# Fitting a nanobody to a PilZ domain

A tryptophan, flanked by valine and glutamate on a beta strand, marks the site on our target, a PilZ domain-containing protein from Vibrionaceae. All structures and binding effects here are computed predictions, not laboratory measurements.

Target: MEQKKSQQQAQDTDQEEEEQKRSFFRLRYLEQDMPFIVCGNSTFKVCEVSEHGIRISVKDKVEPEEPVAGTIQFESGVWEIQGRTIRREEDELIIQLFQPIELKLINGEQLRLRRKYSRD

Starting nanobody: QWQLVESGGGLVQAGGSLRLSCTASGFTSIPKDMGWYRQTAGNEREWVALIKLGGSAYYADSVKGRFTISRDNAKNTVYLQMNSLKPEDTAVYYCTAAVKIGPRGSDLYWGQGTPVTVSS

The two are predicted to dock like this:
């Protein structure tokens, strides 16, 4: 009985750590906080970033050409991306990146948002 | 040591024009991209325009057709010609320069800002 309980709590702890890691690596923006990506002659708002993927808003815009290539302008730095569109969900394109976004940039965005909203 | 120095801000009536300038000095290499952001009272900084070293220019939707970005690489200077100004363009305008630090990343440097007020 006790060994079963310990194994279940260990599995639950591992699951919580995995969920926190996923949450740490995925950053969803409110519209007012969205950075821009420049692709060819067009710009798009970036709705969500993770190490290996981004979501961009294509509402009322022509979708970018494949492969998707552009530059994301984060507050602390600029990152060049290349990737492919996986699918479209409503007005958002989900793009899988060929090269990961540097974690330093994602962490910097997390810190920016934390500073902005933690004062409340 | 590096500097980004903006000038040309001031007070102008709606429908008027201003030209902003920003000179980069003290960088070890010519900035890859130069650009402008703006910040209105009580809001976050918003991207306005970007010009690449090769002269390709990009604009936020809210300023397309009214603003023109240009650069003089010999002087390391970027300009923002702002025509048909609206009260909504009232903001502190920040110059930016992106200096490459790796194959896909650049550091983004910020000026101190120049205020623009557009009266109705």
């Amino acid at each position: 009985m006790e060994q079963k309980k310990s194994q279940q709590q260990a599995q639950d702890t591992d699951q919580e750590e995995e969920e926190q890691k996923r949450s740490f690596f995925r950053l969803r923006y409110l519209e007012q906080d969205m950075p821009f990506i420049v692709c060819g002659n067009s710009t798009f708002k970036v709705c969500e970033v993770s190490e290996h993927g981004i979501r961009i808003s294509v509402k009322d815009k022509v979708e970018p050409e494949e492969p998707v290539a552009g530059t994301i302008q984060f507050e602390s730095g600029v990152w060049e991306i290349q990737g492919r569109t996986i699918r479209r969900e409503e007005d958002e394109l989900i793009i899988q990146l060929f090269q990961p976004i540097e974690l330093k940039l994602i962490n910097g965005e997390q810190l920016r948002l934390r500073r902005k909203y933690s004062r409340d | 040591q590096w500097q980004l120095v903006e000038s040309g801000g001031g007070l102008v009536q709606a429908g008027g024009s201003l030209r902003l300038s920003c000179t980069a000095s003290g960088f070890t290499s010519i900035p890859k991209d130069m650009g402008w952001y703006r910040q209105t009272a009580g809001n976050e900084r918003e991207w306005v325009a970007l010009i690449k070293l090769g002269g390709s220019a990009y604009y936020a939707d809210s300023v397309k057709g009214r603003f023109t970005i240009s650069r003089d690489n010999a002087k390391n200077t970027v300009y923002l010609q702002m025509n048909s100004l609206k009260p909504e363009d009232t903001a502190v305008y920040y110059c930016t320069a992106a200096v490459k630090i790796g194959p896909r990343g650049s550091d983004l440097y910020w000026g101190q800002g120049t205020p623009v007020t557009v009266s109705s």

Numbering runs sequentially along each chain. The binder's third loop, CDR3, lies beside that tryptophan, Trp79, and makes backbone hydrogen bonds with target Val78 and Glu80. Each trial mutates the best binder so far, called the parent, and only improvements carry forward.

## Arginine 104 to asparagine

Is arginine 104 to asparagine harmful or helpful to the complex? Harmful, the prediction says. Binder Arg104 rests against target Trp79 and Gln99 while its backbone bonds to Glu80. With asparagine, the binder's placement becomes uncertain, perhaps because the shorter side chain cannot cover that surface.

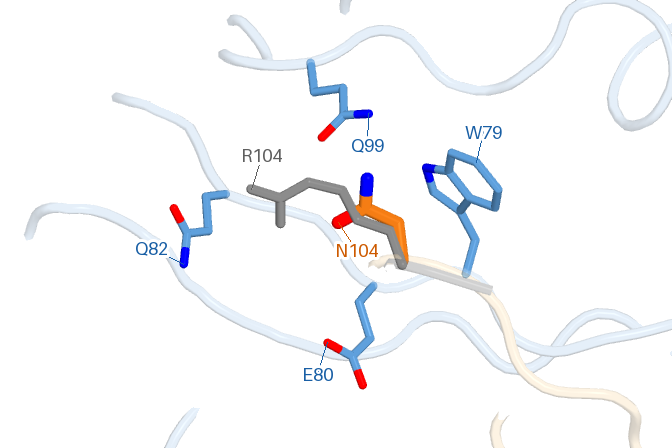
Arginine 104 (gray) to asparagine (orange), with target Trp79, Glu80 and Gln99 in blue. Dashes in these pictures mark polar contacts in a single prediction; the text follows the consensus of the predictions, so the two can differ.

## Alanine 98 to tyrosine

Does alanine 98 to tyrosine make a better binder? No, it is predicted to make a far worse one. Binder Ala98 just grazes target Val78, and the variant has no reliable pose. A large ring may not fit here.

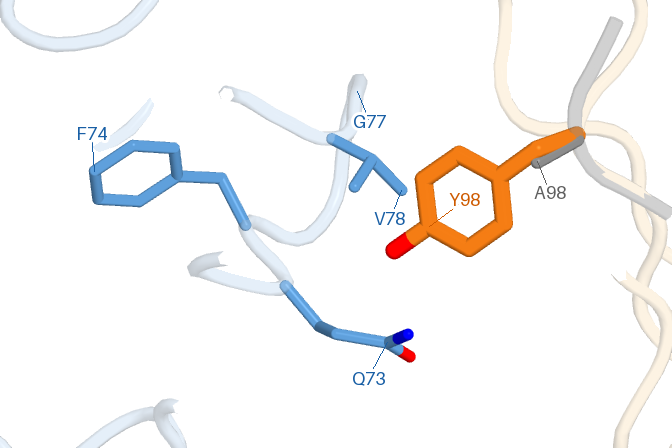
Alanine 98 to tyrosine, overlaid on the parent's pose, with target Gln73, Phe74, Gly77 and Val78.

## Lysine 32 to histidine

Would lysine 32 to histidine hurt binding? No, it is computed to be essentially neutral. Binder Lys32, in CDR1, only brushes target Glu80, so there seems little to lose. Histidine makes no lasting contact, while binder Ser106 gains packing against target Val78.

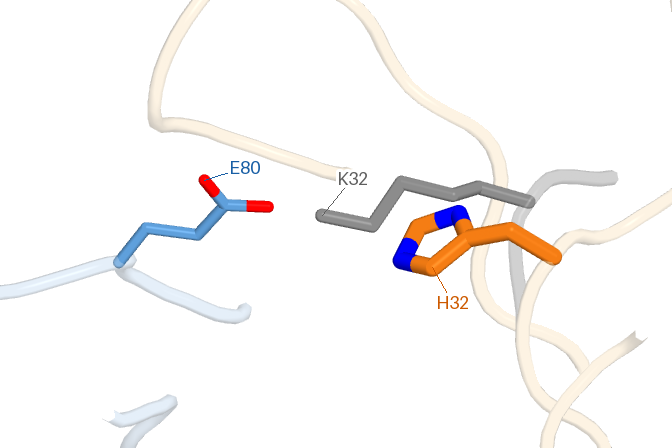
Lysine 32 to histidine, with target Glu80.

## Tyrosine 58 to phenylalanine

What does tyrosine 58 to phenylalanine do to the predicted strength of the complex? Nothing notable. Removing this CDR2 hydroxyl costs a hydrogen bond to the backbone of target Gly40. The ring stays against target Val38 and Asn41 and adds packing with Gly40 and Thr43, which may compensate.

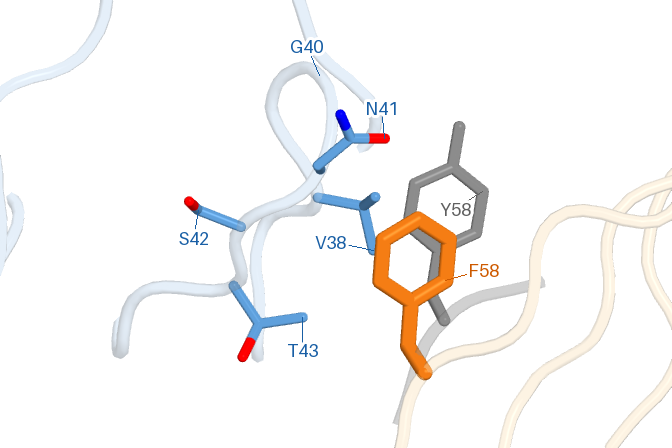
Tyrosine 58 to phenylalanine, with target Val38, Gly40, Asn41 and Thr43.

## Serine 106 to valine

Is the serine 106 to valine variant tighter or looser than the parent? Far looser, as modelled. Binder Ser106 pairs backbone to backbone with target Val78, whereas the variant cannot be placed with confidence. Valine usually suits strands, but its branch may crowd this pairing.

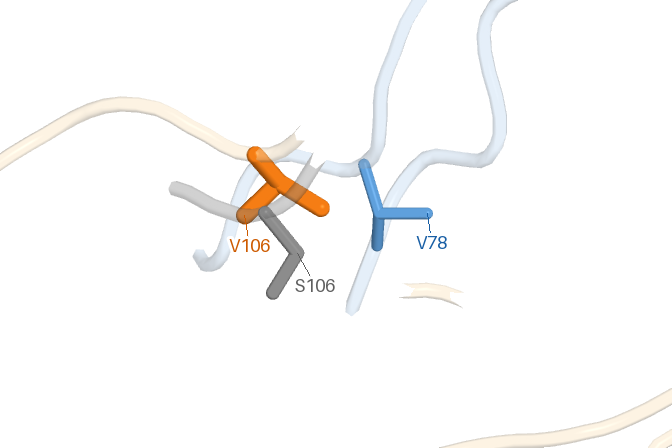
Serine 106 to valine, overlaid on the parent's pose, with target Val78.

## Valine 99 to isoleucine

Does valine 99 to isoleucine strengthen or weaken the complex? It strengthens the predicted complex, and this variant becomes the parent. Neither residue touches the target consistently, so contacts do not explain the gain. The extra carbon might support the loop from within.

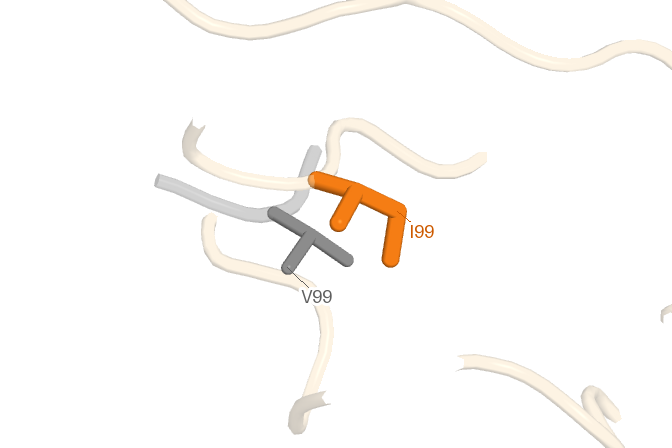
Valine 99 to isoleucine, with no target residue near enough to draw.

## Isoleucine 101 to threonine

Is isoleucine 101 to threonine harmful or helpful? Helpful, by prediction, and it joins Ile99 in the parent. Again the contacts are silent, since neither side chain steadily engages the target. A smaller, more polar residue may simply suit this part of CDR3.

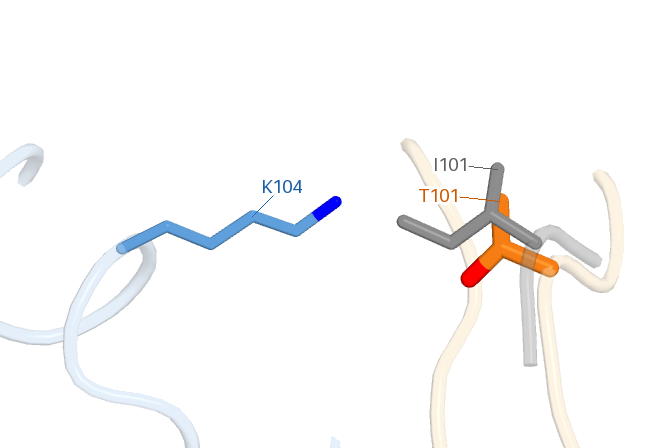
Isoleucine 101 to threonine, with target Lys104.

## Serine 106 to aspartate

Does serine 106 to aspartate improve the binder? No, predicted binding is much worse. Serine's backbone bond to target Val78 gives way to an uncertain pose. Aspartate adds bulk and charge near the backbone, and target Glu80 might repel it.

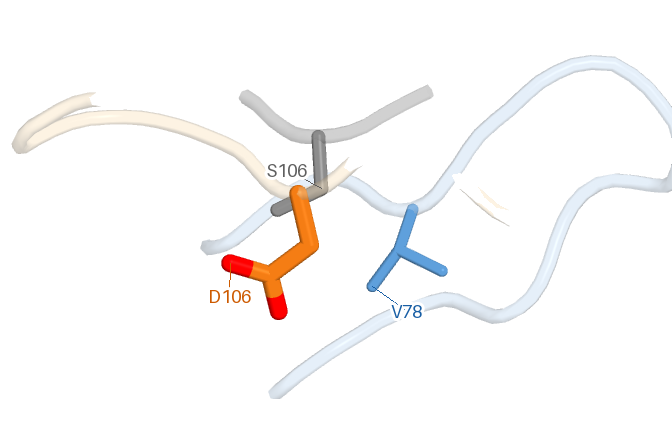
Serine 106 to aspartate, with target Val78.

## Alanine 98 to valine

Should we expect alanine 98 to valine to hurt binding? Yes, computed binding suffers badly. Alanine lightly touches target Val78, but with valine no dependable arrangement emerges. Even two extra carbons may be too many.

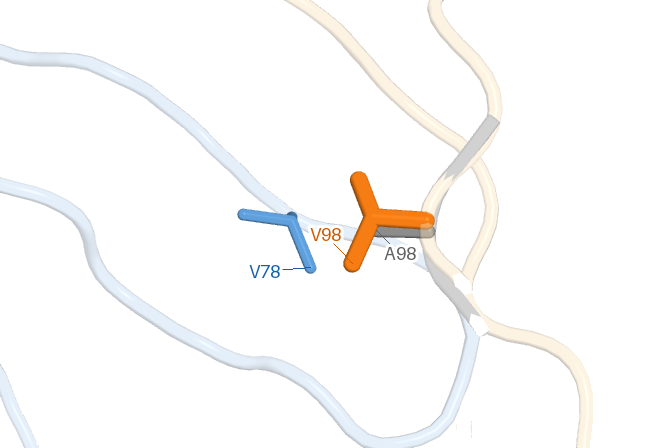
Alanine 98 to valine, with target Val78.

## Glycine 105 to aspartate

What does glycine 105 to aspartate do to the complex? It greatly weakens it in the prediction. Binder Gly105 skims target Val78 and Trp79, while the variant's position is unresolved. A carboxylate is plausibly unwelcome beside these nonpolar residues and target Glu102.

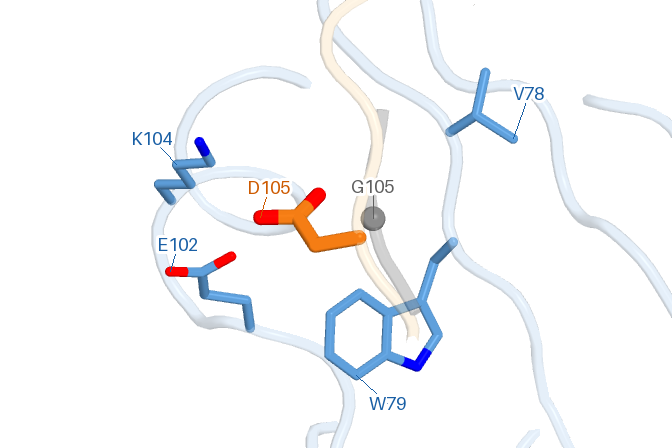
Glycine 105 to aspartate, with target Val78, Trp79, Glu102 and Lys104.

## Alanine 98 to serine

Does alanine 98 to serine give a tighter or looser binder? A far looser one is predicted. The faint contact with target Val78 disappears, as does a backbone hydrogen bond between binder Leu108 and target Ser76. Serine is small, so bulk alone is an unlikely explanation: this position seems to need something both small and nonpolar.

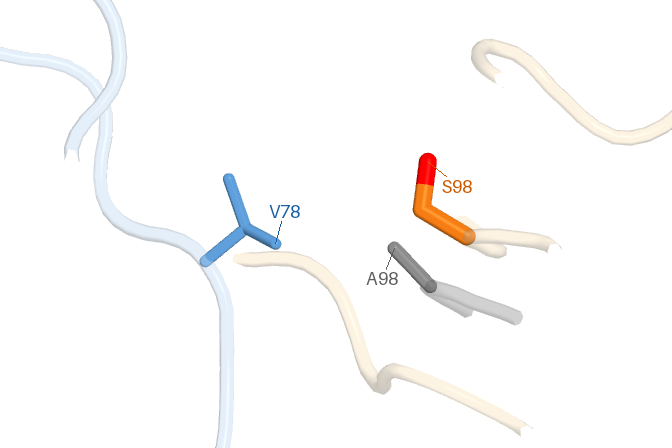
Alanine 98 to serine, with target Val78.

## Glycine 105 to leucine

Does glycine 105 to leucine strengthen or weaken the complex? It strengthens the modelled complex and enters the parent. Where glycine hardly reaches the target, leucine nestles against Trp79, Lys104 and the target's own Leu105, probably shielding nonpolar surface from water.

Contacts shift elsewhere too. Binder Tyr37 gains a hydrogen bond to target Gln73, and binder Leu50 and Tyr58 gain packing with target Val38 and Gly40, respectively. Binder Arg104 and Trp110 lose packing with target Glu80 and Glu75.

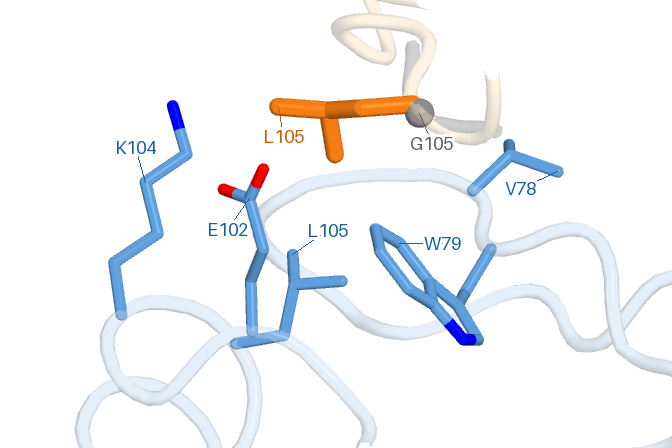
Glycine 105 to leucine, with target Trp79, Lys104 and Leu105.

## Serine 106 to arginine

Is serine 106 to arginine harmful or helpful? Harmful to predicted binding. Arginine keeps the backbone bond to target Val78 and adds packing there, but binder Leu50 loses contact with target Phe36 and Val38, and binder Tyr58 stops packing against Gly40. The flexible side chain may fit locally at a cost to CDR2.

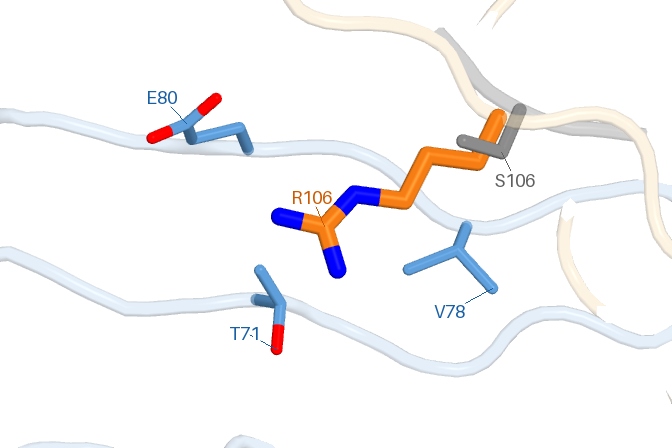
Serine 106 to arginine, with target Thr71, Val78 and Glu80.

## Tyrosine 58 to phenylalanine, revisited

Does tyrosine 58 to phenylalanine make the current parent a better binder? No, the prediction is about the same. The ring holds on to target Val38, Asn41 and Thr43 but gives up Gly40, and binder Leu50 loses target Val38. Both trials suggest the hydroxyl is dispensable.

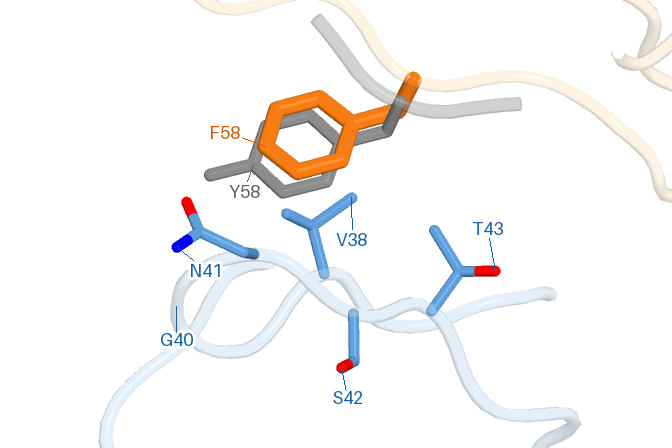
Tyrosine 58 to phenylalanine, with target Val38, Gly40, Asn41 and Thr43.

## Leucine 105 to glutamate

Would leucine 105 to glutamate hurt binding? Yes, a large loss is predicted. Glutamate still touches target Trp79 and forms a salt bridge with target Lys104, but it loses target Leu105 and approaches the negative Glu102. Repulsion and lost nonpolar packing apparently outweigh the salt bridge.

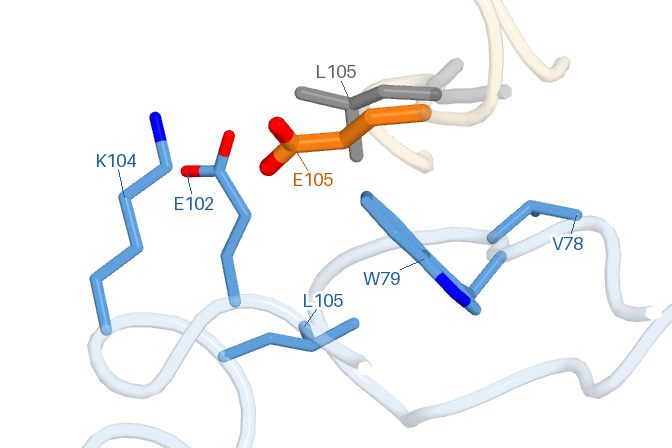
Leucine 105 to glutamate, with target Trp79, Glu102, Lys104 and Leu105.

## Serine 106 to threonine

What does serine 106 to threonine do to the strength of the complex? It sharply lowers it, as computed. The parent's backbone bonds to target Val78 here, but the variant finds no convincing pose. Threonine retains the hydroxyl, so its added methyl, a branch like valine's, is the likely problem.

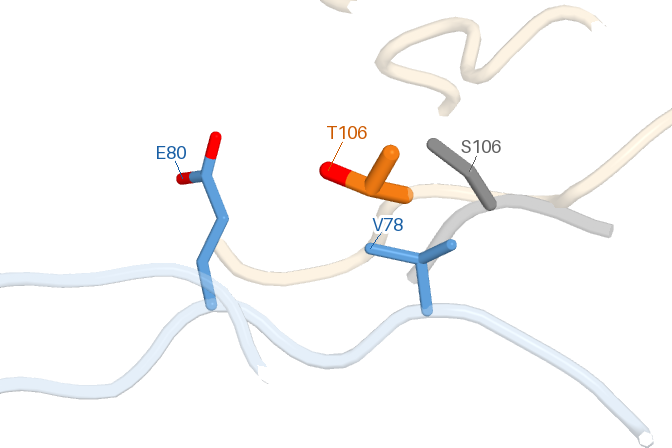
Serine 106 to threonine, with target Val78 and Glu80.

## Leucine 105 to isoleucine

Is the leucine 105 to isoleucine variant tighter or looser? Neither; its predicted affinity roughly matches the parent's, and leucine stays. Isoleucine keeps target Trp79 and Leu105 and trades contact with Lys104 for Glu102, suggesting that nonpolar bulk matters more than exact shape.

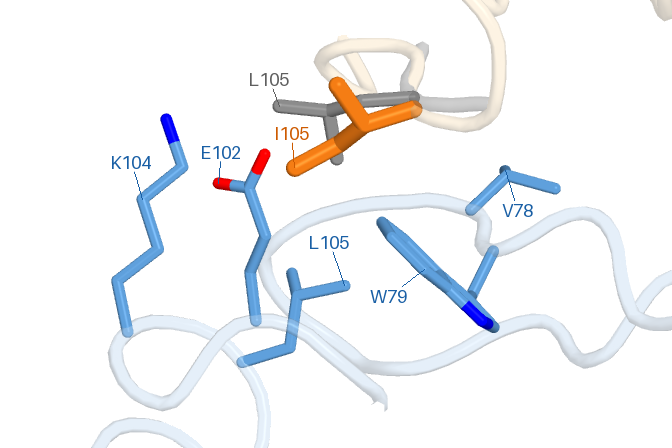
Leucine 105 to isoleucine, with target Trp79, Glu102, Lys104 and Leu105.

## What this target wants

The best design in the series combines valine 99 to isoleucine, isoleucine 101 to threonine and glycine 105 to leucine. It ranks far above the start, with a confidently predicted interface.

Its sequence: QWQLVESGGGLVQAGGSLRLSCTASGFTSIPKDMGWYRQTAGNEREWVALIKLGGSAYYADSVKGRFTISRDNAKNTVYLQMNSLKPEDTAVYYCTAAIKTGPRLSDLYWGQGTPVTVSS

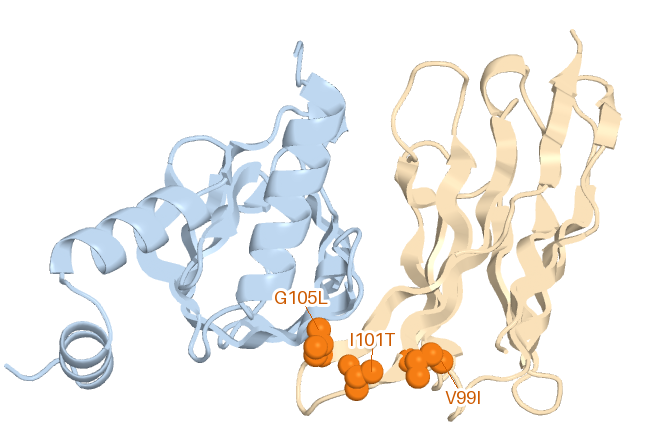
The whole final complex, with the target pale blue, the binder pale orange and side chains that differ from the start as orange spheres.

The predictions favor a CDR3 whose backbone pairs with target Glu80 and Val78 through binder positions 104 and 106. Around target Trp79, they prefer arginine over asparagine at binder position 104, and leucine or isoleucine at 105. Binder Ile99 and Thr101 help without steady target contact.

A second patch sets binder Trp47, Leu50 and either tyrosine or phenylalanine at 58 against the surface around target Phe36, Val38 and Thr43. Modelled salt bridges, untested by mutation, join binder Glu44 to target Arg112 and Lys116, binder Lys100 to target Glu80, and binder Asp107 to target Lys104.

The predictions disfavor acidic residues at binder position 105 and every replacement tried for Ala98 and Ser106. They favor keeping that alanine and serine, and placing nonpolar bulk beside the target's tryptophan.